The starting design is a nanobody that sits mainly against the loops of a nitrite reductase/ring-hydroxylating ferredoxin subunit from Christiangramia, using CDR2, CDR3 and part of its framework. All structures and binding effects described here are computed, not measured.

Target: MNYGISLNKCKKFNLLEQLYYFRLNTIYMKKLLSLLTVYVLLTACSGSDDSFNNNPNLADLNFRFQVNLSLPEYNNLQFPGNAYATYNYGVKGVVIYNINNDQYVAFELSDPNHPPRSCSAMTLNGVIATCNCDDNSYNVITGQLSEGEGEYGMKPYRVEKSGNMLQVFN

Starting nanobody: EVQLVESGGGVVQPGGSLRLSCAASGFTLSDYNMAWYRQAAGIERELIASILSNGLTYYVDSVKGRFTISRDNSENTMYLQMNSLRAEDTGLYYCARQDMERWGKMYWGQGTLVTVSS

This is the structural model for those sequences.
Amino acid sequence: MNYGISLNKCKKFNLLEQLYYFRLNTIYMKKLLSLLTVYVLLTACSGSDDSFNNNPNLADLNFRFQVNLSLPEYNNLQFPGNAYATYNYGVKGVVIYNINNDQYVAFELSDPNHPPRSCSAMTLNGVIATCNCDDNSYNVITGQLSEGEGEYGMKPYRVEKSGNMLQVFN
Amino acid sequence: EVQLVESGGGVVQPGGSLRLSCAASGFTLSDYNMAWYRQAAGIERELIASILSNGLTYYVDSVKGRFTISRDNSENTMYLQMNSLRAEDTGLYYCARQDMERWGKMYWGQGTLVTVSS
């Protein structure tokens, strides 16, 4: 059973409508309620899509930063096939990978498959990010789990390029 | 509902070939990053090939030149053509979808068994 649906703030309070519905309760409520309850149960809240996508292991932080590709510390990002890791943003850091100078990808460096700890900041070696808490590893080209087990690949971040500037954000 | 159904596994001799299929339903396969994984007995699941939504492909070194990932968008199906099969290719093969919108959630099929043996 895996419907841990978060019912955060289903509208449960409407005082005037509550009083009105108490008046109807004495006449047809039992018959209508059984038919409407079956119909409502089949349609209501049964497929909450967005709650299935939440990863309880990662905070959903708001951030935006720029990468100036002309600066020496980002020099490798000018060449396709290279990755750059920074640990100043995101939950435990951000890796950026140059696919082809027009397309860049970025991912979270906190291992998505367990709660964050000091060892959760993944270490980049080539295009493989490895969790220092366990042996989970991820391909930073695709964000996909390379070895290990878990429900999640790397959390993706957005990258937009304009001239020599990248905007990296969540 | 997202569903992934693998097929095409079986028993084959070393040097032989198999073609695996992954039929997708509940989404348009070409809009997502898709992958094949394999799991040998007693070992963790490993990524072997990917096809990105933009059509770019990735392979691990152990299968480069022998395996080809592809898709047929009219059939909403991904394929893995496996040639020059070896005993170490034996395992359960899964197709996977990665949700790239916010959280990187992985969706898995049930797997299809490939056995390479004489």
């Amino acid at each position: 059973m895996n419907y841990g649906i978060s019912l955060n703030k289903c509208k449960k309070f409407n005082l005037l409508e509550q009083l009105y519905y108490f008046r109807l309760n004495t006449i047809y409520m039992k018959k209508l309620l059984s038919l409407l309850t079956v119909y409502v149960l089949l349609t209501a809240c049964s497929g909450s899509d967005d709650s299935f996508n939440n990863n309880p292991n990662l905070a959903d932080l708001n951030f935006r930063f720029q990468v100036n590709l002309s600066l020496p510390e980002y020099n490798n990002l000018q060449f396709p096939g290279n990755a750059y890791a920074t640990y100043n943003y995101g939950v435990k850091g951000v890796v950026i990978y140059n696919i082809n100078n027009d397309q860049y990808v970025a991912f979270e460096l906190s291992d998505p498959n367990h709660p964050p700890r000091s060892c959760s900041a993944m270490t980049l070696n080539g295009v493989i990010a490895t969790c220092n808490c366990d042996d989970n590893s991820y391909n930073v080209i695709t964000g996909q789990l390379s070895e290990g087990e878990g429900e999640y690949g790397m959390k993706p971040y957005r990258v937009e390029k304009s001239g020599n500037m990248l905007q990296v954000f969540n | 509902e997202v569903q992934l159904v693998e097929s095409g596994g079986g028993v084959v001799q070393p040097g032989g070939s198999l073609r695996l299929s992954c039929a997708a339903s509940g989404f348009t396969l070409s809009d997502y990053n898709m992958a094949w994984y394999r799991q040998a007995a007693g070992i963790e699941r490993e990524l072997i090939a990917s096809i990105l939504s933009n059509g770019l492909t990735y392979y691990v070194d152990s299968v480069k030149g022998r395996f080809t990932i592809s898709r047929d968008n009219s059939e909403n199906t991904m394929y893995l053509q496996m040639n020059s099969l070896r005993a170490e290719d034996t395992g359960l093969y899964y197709c996977a979808r990665q949700d790239m919108e916010r959280w990187g959630k992985m969706y898995w099929g049930q797997g299809t068994l490939v056995t390479v043996s004489s």

Numbering runs sequentially along each chain, not by an antibody scheme. Each trial changes the reference, meaning the best nanobody so far.

## Trial 1: D99L, R102H, G104D

Q: In CDR3, D99 and R102 have no lasting contacts, while G104 hydrogen-bonds to target G153, backbone to backbone. What do D99L, R102H and G104D do together?

A: Predicted affinity is far lower, and no reliable pose emerges. Aspartate may crowd the backbone pairing, but the changes cannot be separated.

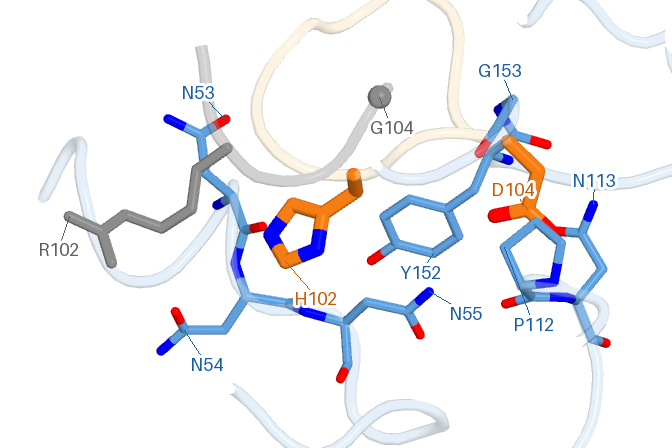
G104D and R102H laid onto the earlier pose near target N54, Y152 and G153, with old side chains gray, new ones orange and target residues blue. Dashes in these pictures mark polar contacts in a single prediction; a bond that most other predictions lack is treated as absent in the text.

## Trial 2: W103F

Q: W103 in CDR3 lies against target N53, N54, N55, L58, D60 and K155, hydrogen-bonding to that N54. How does W103F fare?

A: Predicted affinity is about the same. Phenylalanine keeps the packing without the hydrogen bond, which therefore seems dispensable.

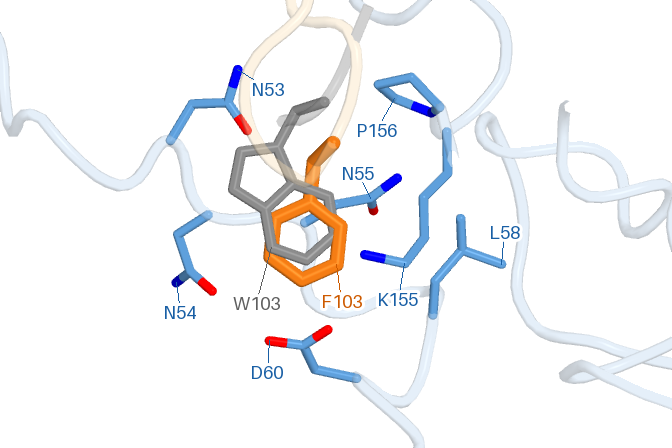
W103F beside target N54, L58 and K155.

## Trial 3: N33Q

Q: N33 in CDR1 grazes target T142 and Q144. What follows from N33Q?

A: The modelled interaction gets much weaker, with no dependable pose. The longer amide may not fit.

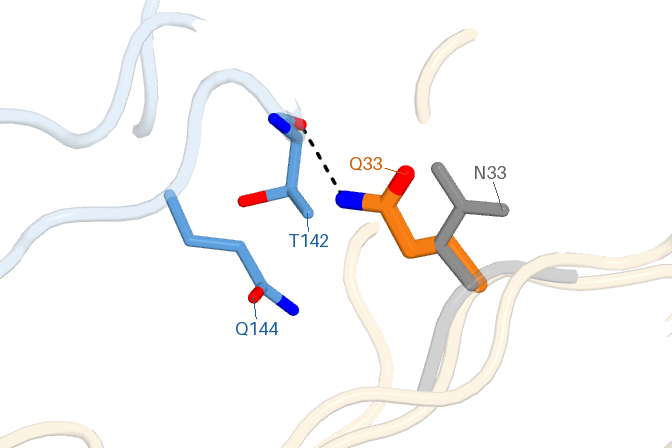
N33Q near target T142 and Q144.

## Trial 4: L56F

Q: L56 in CDR2 just reaches target I99. What does L56F do?

A: The variant is predicted to bind more tightly and becomes the reference. The ring rests on target I99 and I141, probably covering this hydrophobic patch better. Binder R45 also gains a salt bridge to target E149.

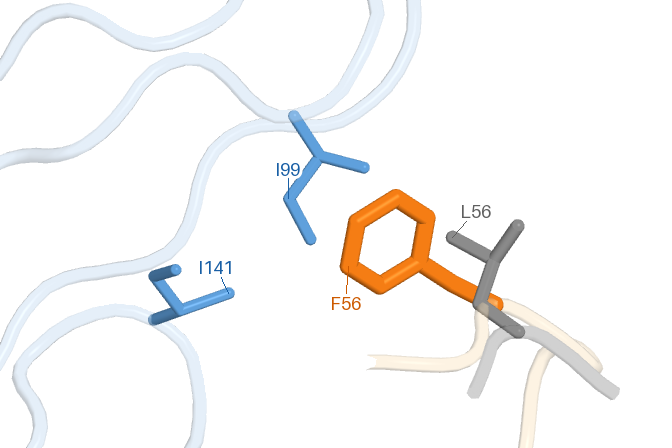
L56F with target I99 and I141.

## Trial 5: W103S

Q: W103 retains its earlier contacts and now also meets target Y152. What happens with W103S?

A: Predicted affinity is higher, and the change is kept. Serine touches only target N54, N55 and Y152. Fewer contacts do not explain the gain; perhaps a small residue lets CDR3 settle more easily.

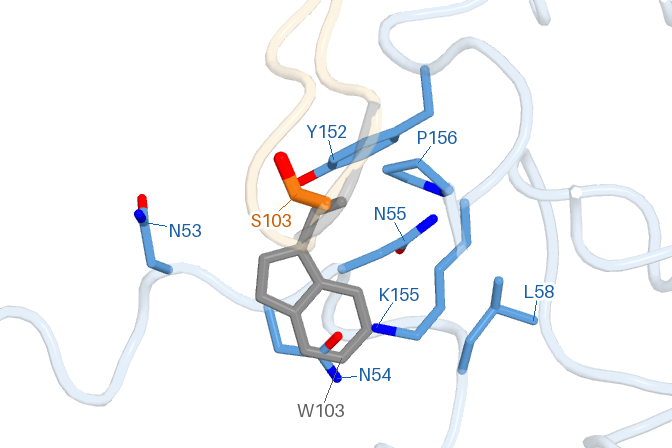
W103S beside target N54, N55 and Y152.

## Trial 6: Q98V

Q: Q98 in CDR3 hydrogen-bonds to the backbone of target G143 and leans on target Q144. How does Q98V compare?

A: It is predicted to bind far more weakly. Valine still touches Q144, but its side chain cannot hydrogen-bond, the likely cost.

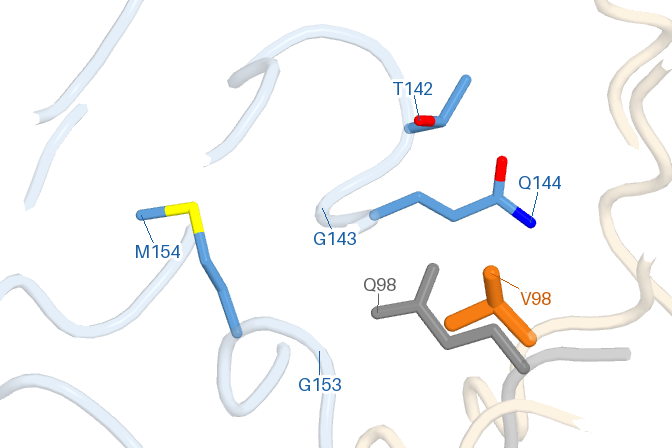
Q98V near target G143 and Q144.

## Trial 7: S50H

Q: S50 in CDR2 hydrogen-bonds to target Q144. What comes of S50H?

A: Predicted affinity is much lower, and the nanobody cannot be placed reliably. Histidine is probably too bulky here.

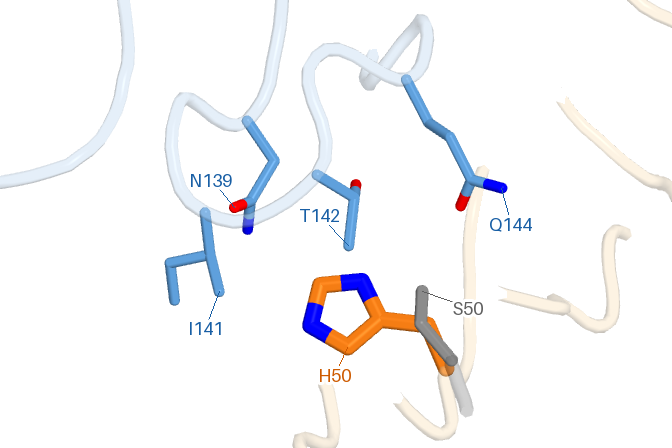
S50H near target N139 and Q144.

## Trial 8: L29I

Q: L29 in CDR1 has no consistent target contact. Does L29I matter?

A: The modelled interaction is essentially unchanged. Isoleucine also stays out of the interface, and the change is not kept.

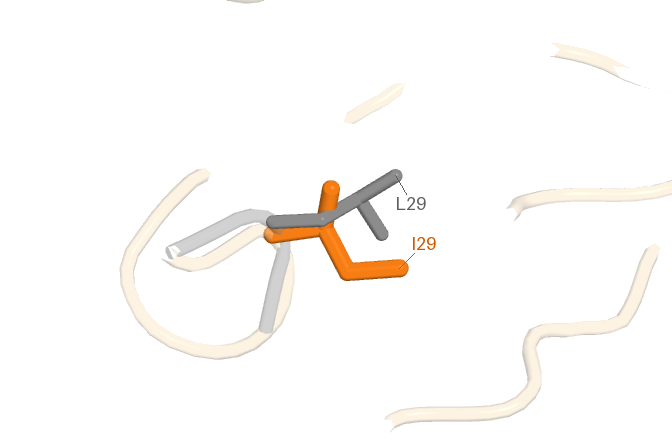
L29I, with no target residue close enough to show.

## Trial 9: G104N

Q: G104 pairs its backbone with target G153. What is the effect of G104N?

A: The modelled interaction gets far weaker. Asparagine keeps the pairing and adds a hydrogen bond to the backbone of target M154, but binder Q98 loses its bond to target G143. The added side chain may displace Q98.

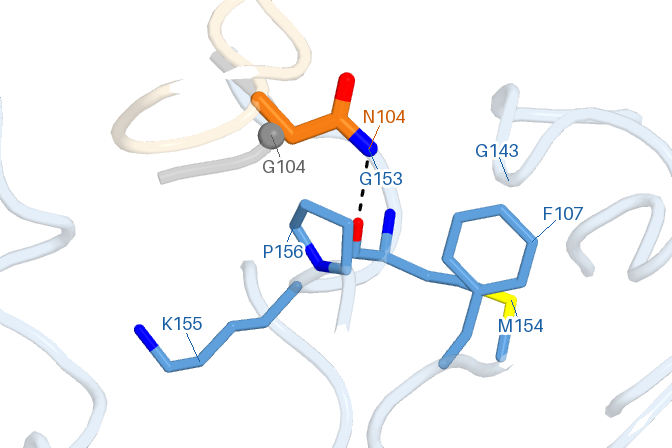
G104N among target G143, G153 and M154.

## Trial 10: R102T

Q: In this reference, R102 forms a salt bridge with target D60, and its backbone bonds to target K155. What about R102T?

A: Predicted affinity holds about level, so the reference stays. Threonine keeps the K155 bond and adds one to the backbone of target N53, possibly offsetting the lost bridge.

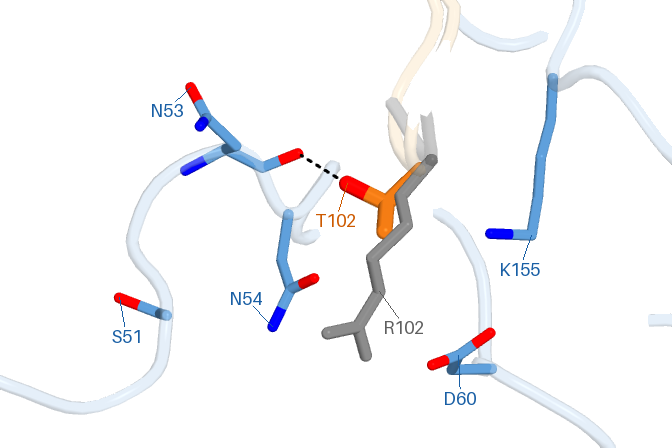
R102T near target N53, D60 and K155.

## Trial 11: N54S, T57L, S103G

Q: In CDR2, binder N54 hydrogen-bonds to target Q103 and T57 has no stable contact; binder S103 touches target N54, N55 and Y152. How do N54S, T57L and S103G fare together?

A: The modelled interaction gets stronger, and all three carry forward. Binder S54 and G103 only brush the target, and L57 stays clear. Glycine may ease the CDR3 turn, but no single change can be credited.

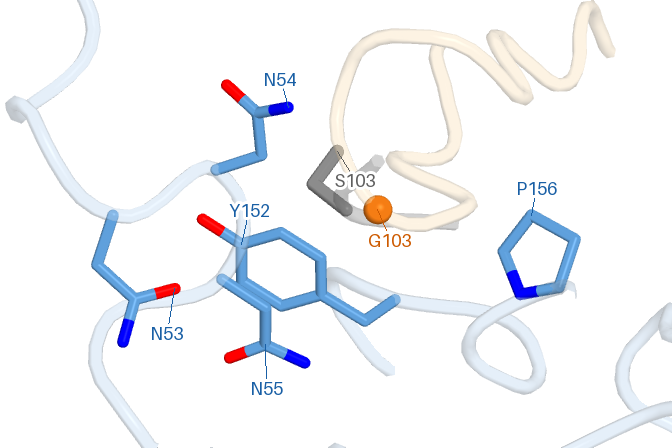
S103G beside target N54, N55 and Y152.

## Trial 12: Q98R

Q: Q98 still bonds to target G143 and touches target Q144. What does Q98R bring?

A: Predicted affinity is far lower, without a trustworthy pose. The site may not accommodate a long, charged side chain.

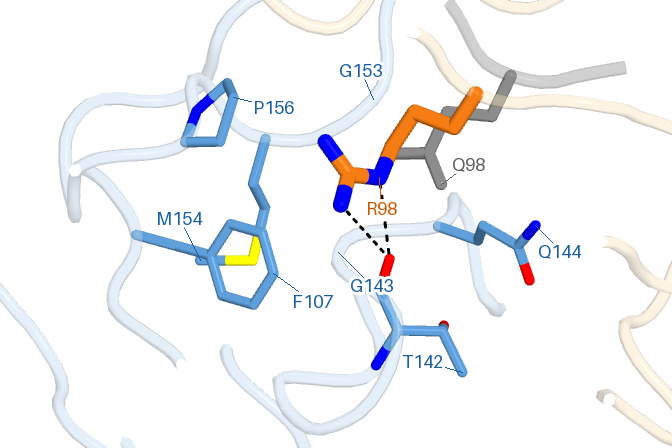
Q98R near target F107, G143 and Q144.

## Trial 13: L52G

Q: L52 in CDR2 rests against target T142. What happens with L52G?

A: The variant is predicted to bind much more weakly. Both this position and binder Y58 lose contact with T142, suggesting that leucine supports the surrounding packing.

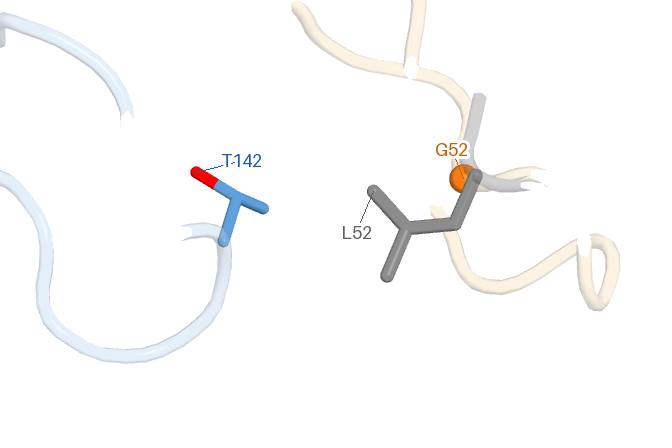
L52G beside target T142.

## Trial 14: A35S

Q: A35 in CDR1 lightly touches target Q144. How does A35S compare?

A: The modelled interaction gets much weaker. Serine hydrogen-bonds to Q144, but binder R45 and Y58 lose contacts. Burying a hydroxyl may cost more than its bond returns.

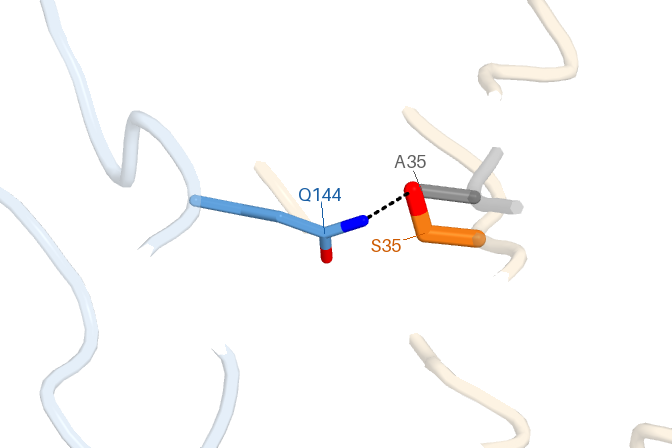
A35S beside target Q144.

## Trial 15: G104T

Q: G104, now following another glycine, still pairs with target G153. What does G104T do?

A: Predicted affinity is much lower. Threonine keeps the pairing, adds a bond to G153 and touches target P156, while binder M106 slips off G153. The space seems too tight for a side chain.

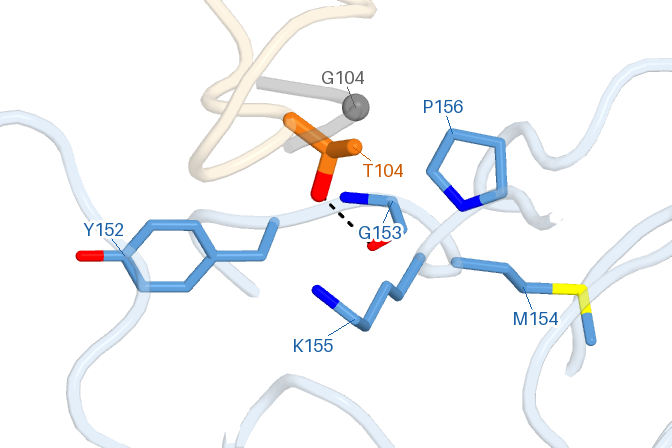
G104T near target G153 and P156.

## Trial 16: Q98W

Q: Q98W puts a large ring where glutamine meets target G143 and Q144. What results?

A: Predicted affinity is similar, so glutamine stays. Tryptophan preserves the G143 bond, adds one to the backbone of target M154 and reaches target F107 and P156. Contacts lost by binder M100 and K105 may cancel these gains.

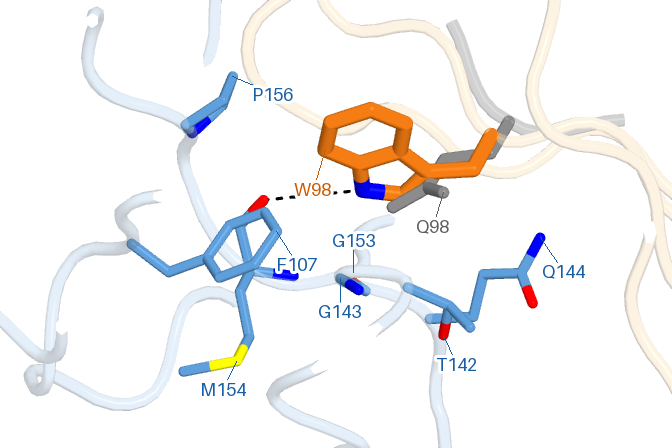
Q98W among target F107, G143, M154 and P156.

## Trial 17: Q98E

Q: Q98E swaps the amide that bonds to target G143 for a carboxylate. How does it fare?

A: It is predicted to bind more weakly. The pose shifts, with glutamate bonding to target N139 and T142, plausibly because it cannot donate a hydrogen bond to G143.

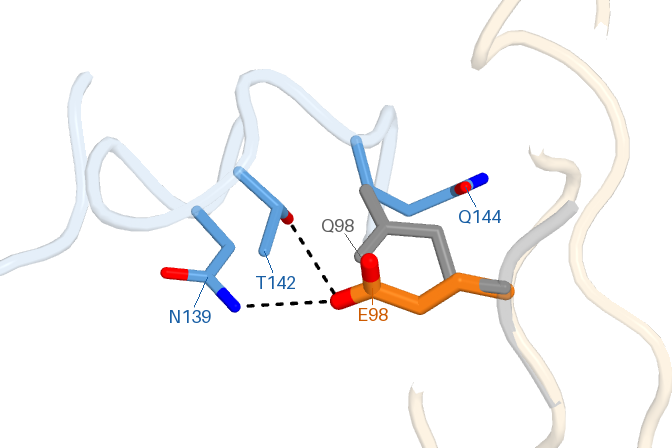
Q98E near target N139, T142 and Q144, with the old binder laid onto the new pose.

## Trial 18: N33H, L52Y, G104F

Q: N33 skims target T142 and Q144, L52 rests on T142, and G104 pairs with target G153. What do N33H, L52Y and G104F do together?

A: The modelled interaction gets far weaker, leaving the pose uncertain. Crowding at position 104 would fit earlier trials, though any of the three could contribute.

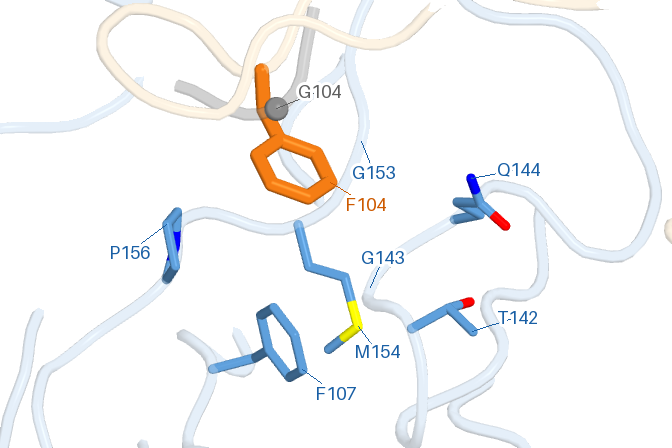
G104F near target F107, G153 and P156.

## The final design

The best design comes from trial 11 and carries N54S, L56F, T57L and W103G. It is predicted to bind far more tightly than the start, with a confidently modelled interface.

Final nanobody: EVQLVESGGGVVQPGGSLRLSCAASGFTLSDYNMAWYRQAAGIERELIASILSSGFLYYVDSVKGRFTISRDNSENTMYLQMNSLRAEDTGLYYCARQDMERGGKMYWGQGTLVTVSS

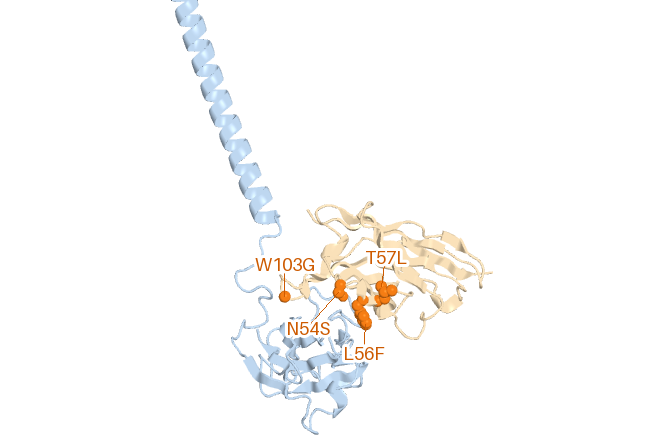
The final complex, with the target pale blue, the binder pale orange and side chains that differ from the start as orange spheres.

## What this target wants

The predictions favor a binder that follows the target's exposed backbone from G143 to G153, hydrogen-bonding through binder Y37, R45, L47, Q98, G104 and M106. Hydrophobic and aromatic side chains flank these bonds: L52, F56 and Y58 cover target I99, I141 and T142, while binder M100 meets target F107 and P156. Binder R45 and K105 complement target E149 and E151.

Within the binder, the predictions favor a neutral hydrogen-bond donor at 98, a small residue at 103, glycine at 104, and compact N33, A35 and S50 around target Q144. They disfavor enlarging those last four, stripping away L52, or placing valine or a charge at 98. An extra hydrogen bond is a poor trade when it disturbs this close fit.